User: Which surface of the Clostridium large-subunit ribosomal protein L7AE does this nanobody cover?

Target: MKDRFISFLGITKKAGKVIEGYNKCEEALKKNSCYLIIVSQETSSNTKEKFERISNNKNIPMIVAYTSKDLSYALGKEGLNIIGIKDKSMANRLLQLWNGS

Starting nanobody: EVQLVESGGGLVQPGGSLTLSCAASGSVSSFANHAWYRQAPGKKRELVAGIGLFDSPTYMDSVKGRFTISRDNAKNSVYLQMNSLRAEDTAVYYCTALTLYLTLSGNSRYWGQGTLVTVSS

In silico complex, binder last:
């Protein structure tokens, strides 16, 4: 994936629209306040399947991409494996950047 | 498996209009994003228009105001209305769609076979 997706993810964080971590993302999905989930490639299969099930039931897209290192670098926080997007327009723009690559 | 089938291409005079259709079939009930790409002979493929889950369409600059992308979820179809066509719009137009579960590998993005649009007097 090209830098544009990762760069916009950083912009999304600066706008205060990123949810970080397993528990916060799970809760945001259940409360219908999350519009895109991004999960690192090294996240466990059980965790991927759990988030896939929840996001699919809520009709929310889920991306499995990037290393934890890539996500952590982009967002300035170590150990990130699961992030969510809490703004509809920014989620749509990330998805368009994904489709355009 | 998901199949995308484009239709509506053809020969049209400059200033004319065409409507392209993209019908999706298979076991997938919804998509995160749809887009139209085009490729003219000897040129790189370029994004023409896109529409996402949250109904925020995007367009390349040269088609803005002339082309409109829309979606009909009941017919599982996406459309590209092309007005005020110009010779430089001549290309094979491809429909693409992203499923809800997306990876860098695997079957998360689907492409149609393409439909030819020729704008010539």
């Amino acid at each position: 994936m090209k830098d544009r997706f990762i760069s916009f993810l950083g912009i999304t964080k600066k706008a205060g629209k990123v949810i970080e971590g397993y528990n916060k993302c799970e809760e945001a999905l259940k409360k219908n306040s999350c519009y895109l989930i991004i999960v690192s490639q090294e996240t466990s299969s059980n965790t991927k399947e759990k988030f896939e099930r929840i996001s699919n039931n809520k009709n929310i897209p889920m991306i499995v991409a990037y290393t934890s290192k890539d996500l952590s670098y982009a967002l300035g926080k170590e150990g990130l494996n699961i992030i969510g997007i809490k703004d509809k327009s920014m989620a749509n723009r990330l998805l368009q950047l994904w489709n355009g690559s | 498996e998901v199949q995308l089938v484009e239709s509506g291409g053809g020969l049209v005079q400059p200033g004319g209009s065409l409507t392209l259709s993209c019908a999706a079939s298979g076991s997938v009930s919804s998509f995160a994003n749809h887009a139209w790409y085009r490729q003219a002979p000897g040129k790189k493929r370029e994004l023409v228009a896109g529409i996402g889950l949250f109904d925020s369409p995007t367009y390349m600059d040269s088609v803005k105001g002339r082309f409109t992308i829309s979606r009909d979820n009941a017919k599982n179809s996406v459309y590209l209305q092309m007005n005020s066509l110009r010779a430089e719009d001549t290309a094979v137009y491809y429909c693409t769609a992203l499923t809800l579960y997306l990876t860098l590998s695997g079957n998360s993005r689907y492409w149609g076979q393409g439909t030819l649009v020729t704008v010539s007097s």

Reply: It covers the target's strand M62 to A65, the preceding loop around P61, and nearby helices, including the stretch from K88 to N99. CDR3 runs along the strand, while CDR1 and CDR2 meet the loop and helix. Numbering is sequential in each chain, not an antibody scheme. All structures and binding outcomes here are predicted rather than measured.

User: Does the G52N/T103S mutant bind more or less avidly than the start?

Reply: Far less avidly, by prediction. Binder G52 only grazes target N92, and T103 grazes target V64 and W98. The mutant has no reliable pose, and such light contacts don't explain why. The start remains the working design.

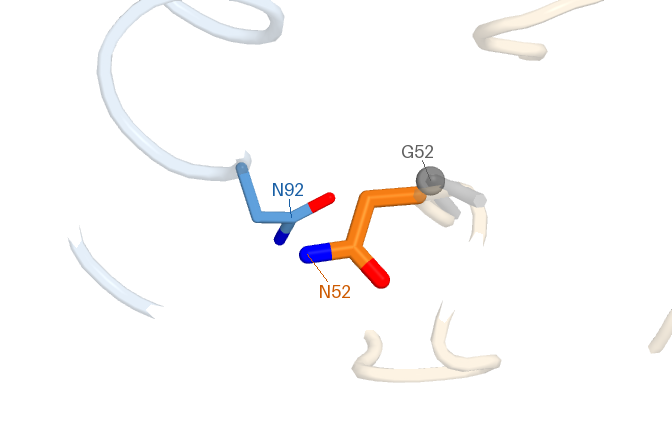
G52N is overlaid on the earlier pose near target N92, with the old side chain gray, the new one orange and target residues blue. Throughout, dashed lines are the polar contacts of just the one model drawn; the text counts only contacts that most of the models share.

User: What would you anticipate from N33D/L102R?

Reply: A large predicted decline. Binder N33 hydrogen-bonds to target Q96 and N99, while L102 pairs its backbone with target M62 and V64 and rests against I63 and W98. The mutant cannot be placed with confidence. A charge in that hydrophobic patch may be costly, though neither mutation is isolated.

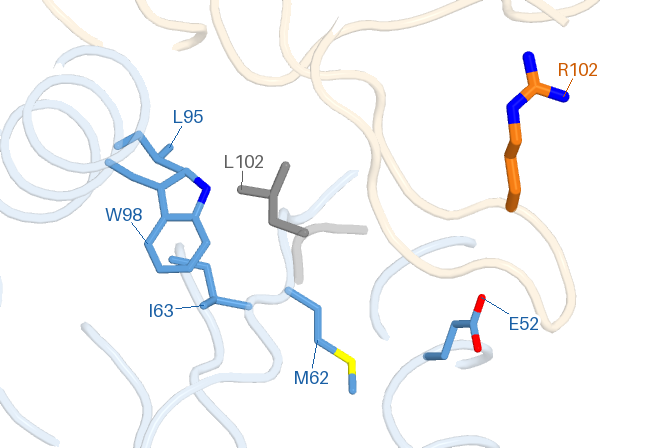
L102R is overlaid on the earlier pose beside target M62, I63 and W98.

User: Is L98K/Y101R worse at binding than the working design?

Reply: Yes, it is modelled as far worse. Binder L98 lies against target W98 and N99, and Y101 against target E52, M62 and V64. No dependable pose emerges, perhaps because flexible, charged side chains replace that packing poorly.

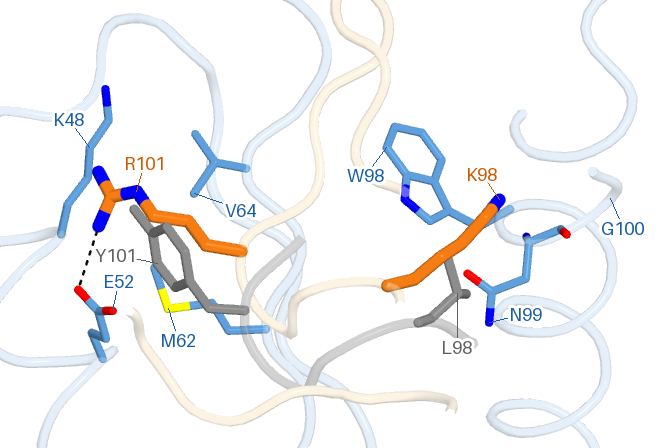
L98K/Y101R appears with target E52, M62, V64, W98 and N99.

User: Does A32D/L98F weaken or strengthen the association?

Reply: It greatly weakens the computed association, leaving the pose uncertain. Binder A32 sits against target P61 and L95, a nonpolar spot that probably disfavors aspartate. Phenylalanine may also fit poorly beside target W98.

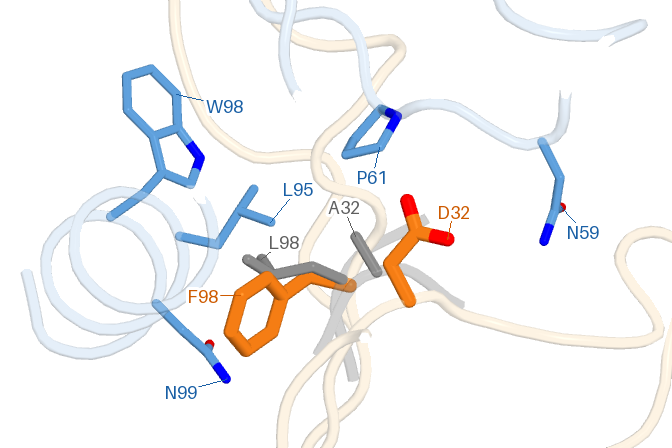
A32D/L98F is laid onto the earlier pose near target P61, L95 and W98.

User: Classify N33E/L104P as affinity-enhancing, affinity-reducing or neutral.

Reply: Neutral in the prediction, so it isn't kept. Binder E33 loses asparagine's hydrogen bonds to target Q96 and N99, while P104 keeps leucine's packing with target A65 and W98 but not M1. Elsewhere, binder D55 replaces F54 against target N92.

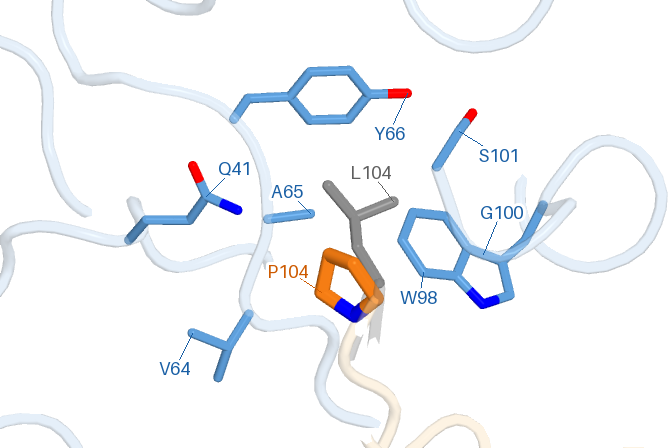
L104P is shown with target V64, A65 and W98.

User: R109F would impair recognition of the target. True?

Reply: Not true; predicted recognition stays steady. Phenylalanine still leans on target N99 but lacks arginine's hydrogen bond to its backbone. Binder N33 loses its hydrogen bonds too, while D55 gains one to target N92, possibly compensating. The working design keeps R109.

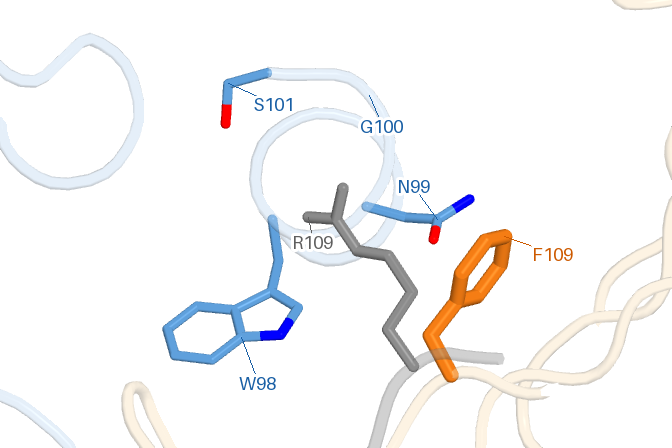
R109F is shown near target W98 and N99.

User: Does L98Y bind less or more avidly than the working design?

Reply: Much less avidly, as modelled. The binder's leucine fits against target W98 and N99, whereas tyrosine yields no trustworthy pose. This lone mutation suggests that a bulky ring is unwelcome here, consistent with A32D/L98F.

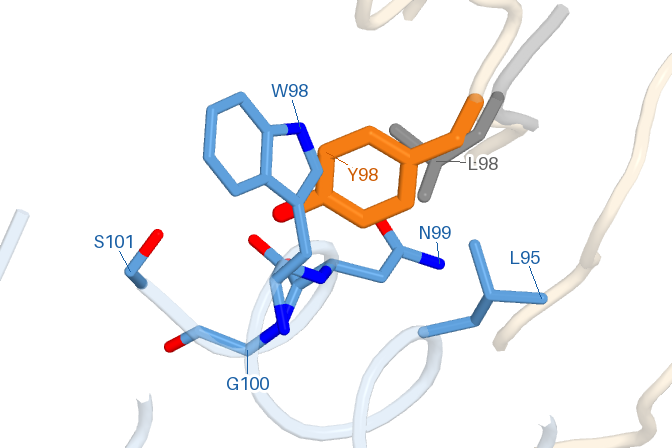
L98Y is superimposed on the earlier pose beside target L95, W98 and N99.

User: What outcome would you expect with T58S?

Reply: Essentially no change in predicted binding. Both threonine and serine merely brush target Q96, so the methyl group seems to matter little. The binder retains T58.

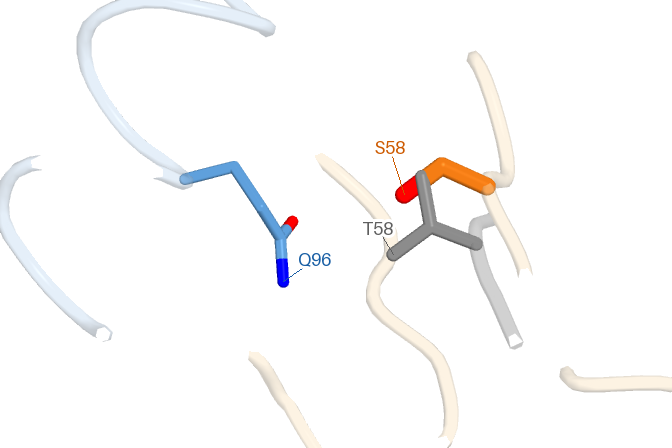
T58S appears next to target Q96.

User: Is L53I/S108N a worse binder?

Reply: No, it is predicted to be better, and it becomes the working design. Binder L53 presses on target P61, whereas I53 lightly touches target N59, P61, N92 and L95. Binder N108 just reaches target W98, where serine has no steady contact. Binder T58 gains packing with target Q96, but N33 loses its hydrogen bonds. These mixed changes don't clearly explain the gain or single out either mutation.

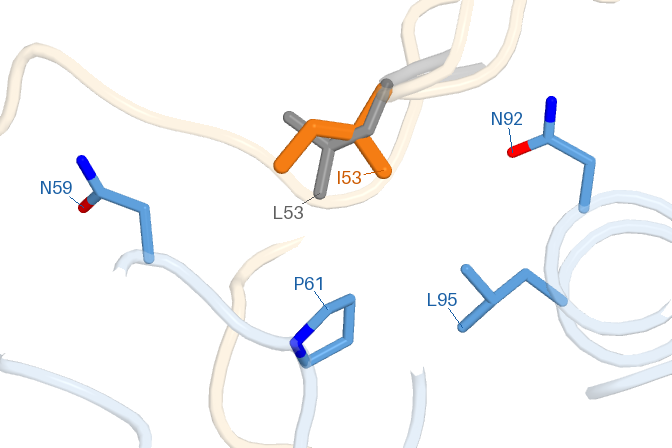
L53I is shown among target N59, P61, N92 and L95.

User: Does F54D/D55S strengthen or weaken the association?

Reply: It weakens it sharply in the prediction. In the working design, F54 nestles among target Y35, K88, A91 and N92, with a backbone hydrogen bond to N92, which binder D55 only skims. The mutant has no convincing pose, and losing the ring is the likelier cause.

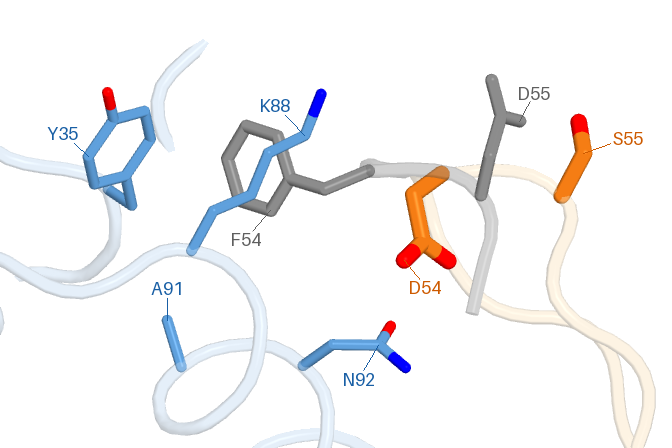
F54D/D55S appears with target Y35, K88, A91 and N92.

User: How would you classify G52N alone: enhancing, reducing or neutral?

Reply: Affinity-enhancing, by prediction, and it is carried forward. Where glycine hardly reaches target N92, asparagine hydrogen-bonds to it and lies against target L95. Binder F54 also gains contact with L95. The loss with G52N/T103S may therefore reflect T103S or the different background.

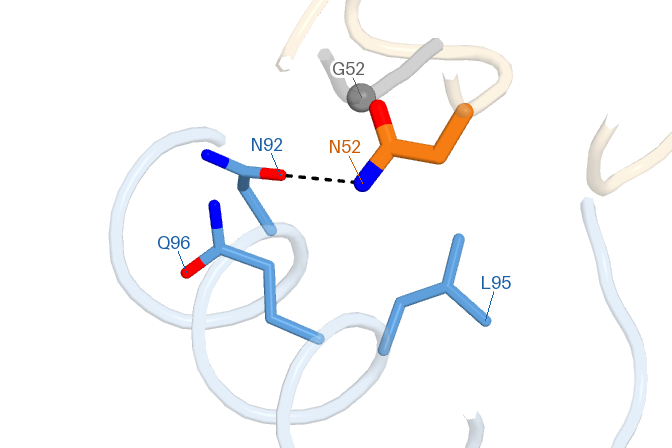
G52N is shown beside target N92, L95 and Q96.

User: I53F/F54N would impair recognition. Is that true?

Reply: True, predicted recognition is badly impaired, with no reliable placement. Binder I53 rests on target P61, and F54 spans target Y35, K88, A91, N92 and L95. A ring one position earlier apparently cannot make up for the one removed, and may itself crowd the interface.

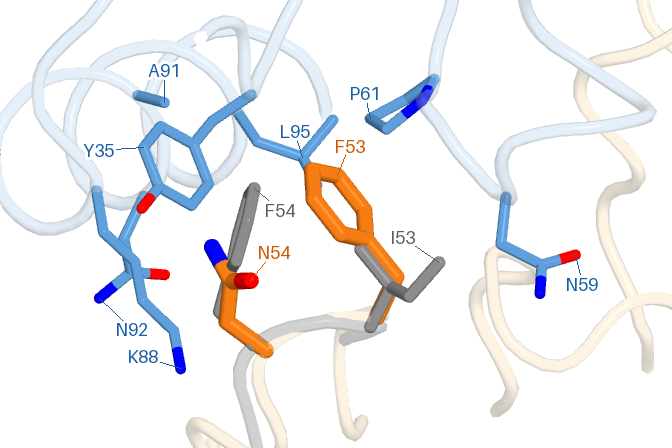
I53F/F54N is overlaid on the earlier pose near target Y35, P61, K88 and N92.

User: Would L100I bind more or less avidly?

Reply: Far less avidly, as computed. Both side chains meet target N59 and P61, and the backbone hydrogen bond with target M62 survives, but isoleucine trades target N56 for I60. Branching nearer the backbone may fit poorly, although this modest shift doesn't account for so large a loss.

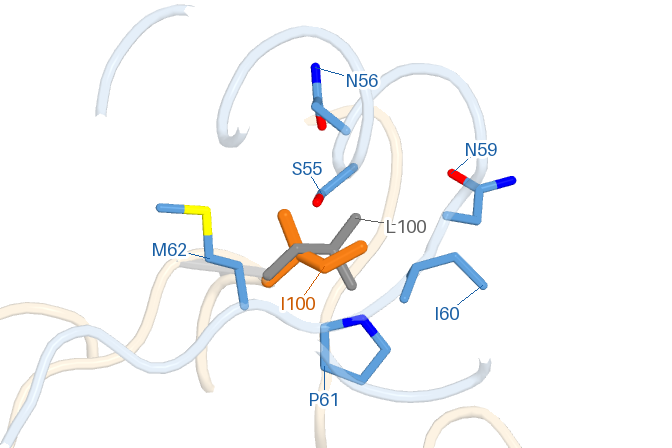
L100I appears with target N56, N59, I60, P61 and M62.

User: What do you anticipate for N33Q/L104P?

Reply: A predicted improvement, so both mutations join the working design. Binder Q33, like the asparagine it replaces, only grazes target N99, and P104 preserves packing with target A65 and W98. Binder S56 gains a hydrogen bond to target Q96. Proline might steady the loop, but N33E/L104P is neutral in its earlier background, so the credit is unresolved.

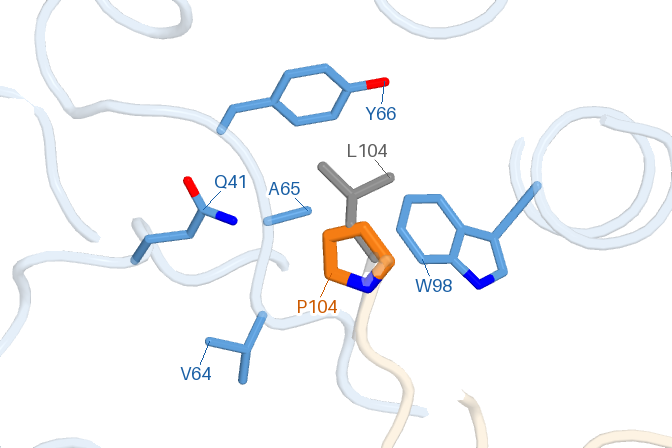
L104P is drawn beside target A65, Y66 and W98.

User: Is L98Y/Y101F worse than the working design?

Reply: Yes, its modelled binding is worse. Binder L98 now only brushes target N99, and tyrosine there makes no lasting contact. Binder F101 retains target E52 and M62 but loses V64, and binder S30 loses its packing with target N59. Either mutation could contribute.

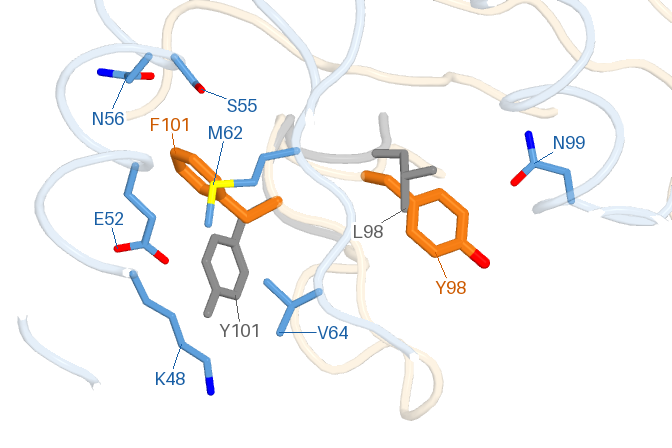
L98Y/Y101F is shown with target E52, M62, V64 and N99.

User: Does S30Q/N52T weaken or strengthen binding?

Reply: Neither, according to the prediction, and the working design stands. Binder T52 reproduces asparagine's hydrogen bond to target N92 and its packing with L95, suggesting that either small polar residue serves. Binder Q30 still touches target N59 but lacks serine's hydrogen bond, while binder A32 regains target P61 and L95.

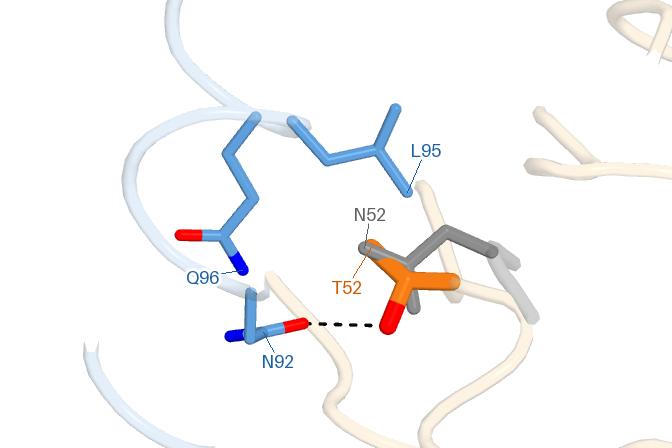
N52T appears beside target N92, L95 and Q96.

User: Is F54L/L100N affinity-enhancing, affinity-reducing or neutral?

Reply: Strongly affinity-reducing in the model, with no credible pose. The binder gives up both the F54 ring against target Y35 and the helix around N92, and the leucine against target N56, N59 and P61. Both changes plausibly cost packing, but their shares are unknown.

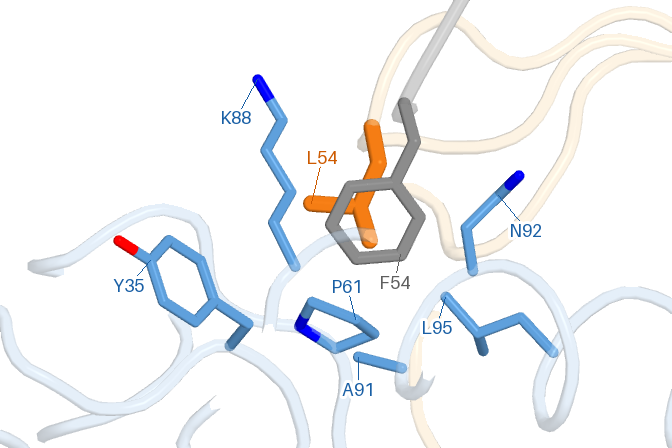
F54L is shown among target Y35, K88, A91, N92 and L95.

User: True or false: I53L/Y101F would impair recognition?

Reply: True, recognition is expected to suffer, so the mutant is set aside. Binder L53 meets target P61 as isoleucine does, while F101 keeps target E52 and V64 but loses M62. Both Y101F mutants decline, hinting that the hydroxyl helps seat the ring, but each carries a second mutation.

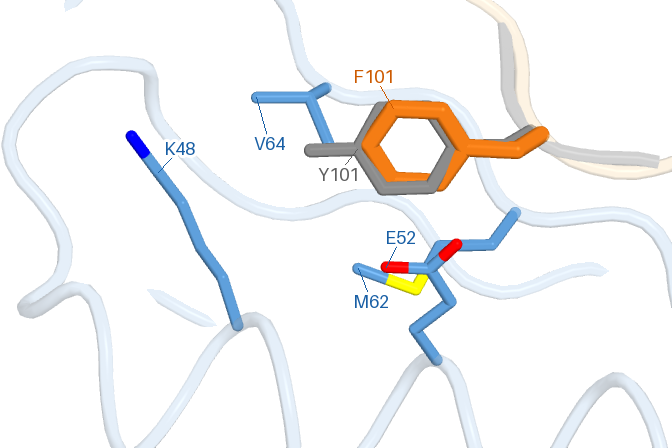
Y101F appears with target K48, E52, M62 and V64.

User: Which design comes out best overall?

Reply: The one carrying N33Q/G52N/L53I/L104P/S108N. It is predicted to bind far better than the start, with a confidently modelled interface.

Its sequence is: EVQLVESGGGLVQPGGSLTLSCAASGSVSSFAQHAWYRQAPGKKRELVAGINIFDSPTYMDSVKGRFTISRDNAKNSVYLQMNSLRAEDTAVYYCTALTLYLTPSGNNRYWGQGTLVTVSS

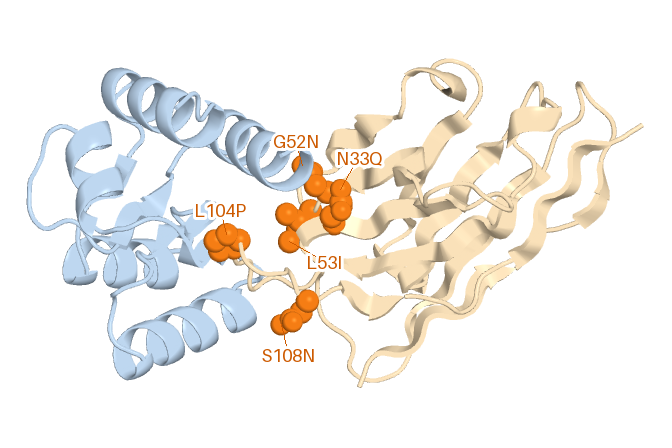
The whole final complex shows the target in pale blue and the binder in pale orange, with side chains that differ from the start as orange spheres.

User: What does this target want from a binder?

Reply: The predictions favor a CDR3 whose backbone pairs with target M62 and V64 and whose side chains pack around that strand. That means leucine at binder 100 against the target loop, tyrosine at 101 over target E52, M62 and V64, and leucine at 102 beside target I63 and W98. Proline or leucine at binder 104 covers target A65 and W98.

In CDR2, they favor a small hydrogen-bonding residue at 52 facing target N92, isoleucine at 53 on target P61, and phenylalanine at 54 between target Y35 and the helix. Binder S30 and S56 add hydrogen bonds to target N59 and Q96, respectively, while binder positions 30, 33, 58 and 109 tolerate some variation.

The clearest things to avoid are tyrosine at binder 98 and isoleucine at 100, each predicted to be very costly alone. The paired mutations also argue against removing the F54 ring or placing charges at binder 32, 98, 101 or 102.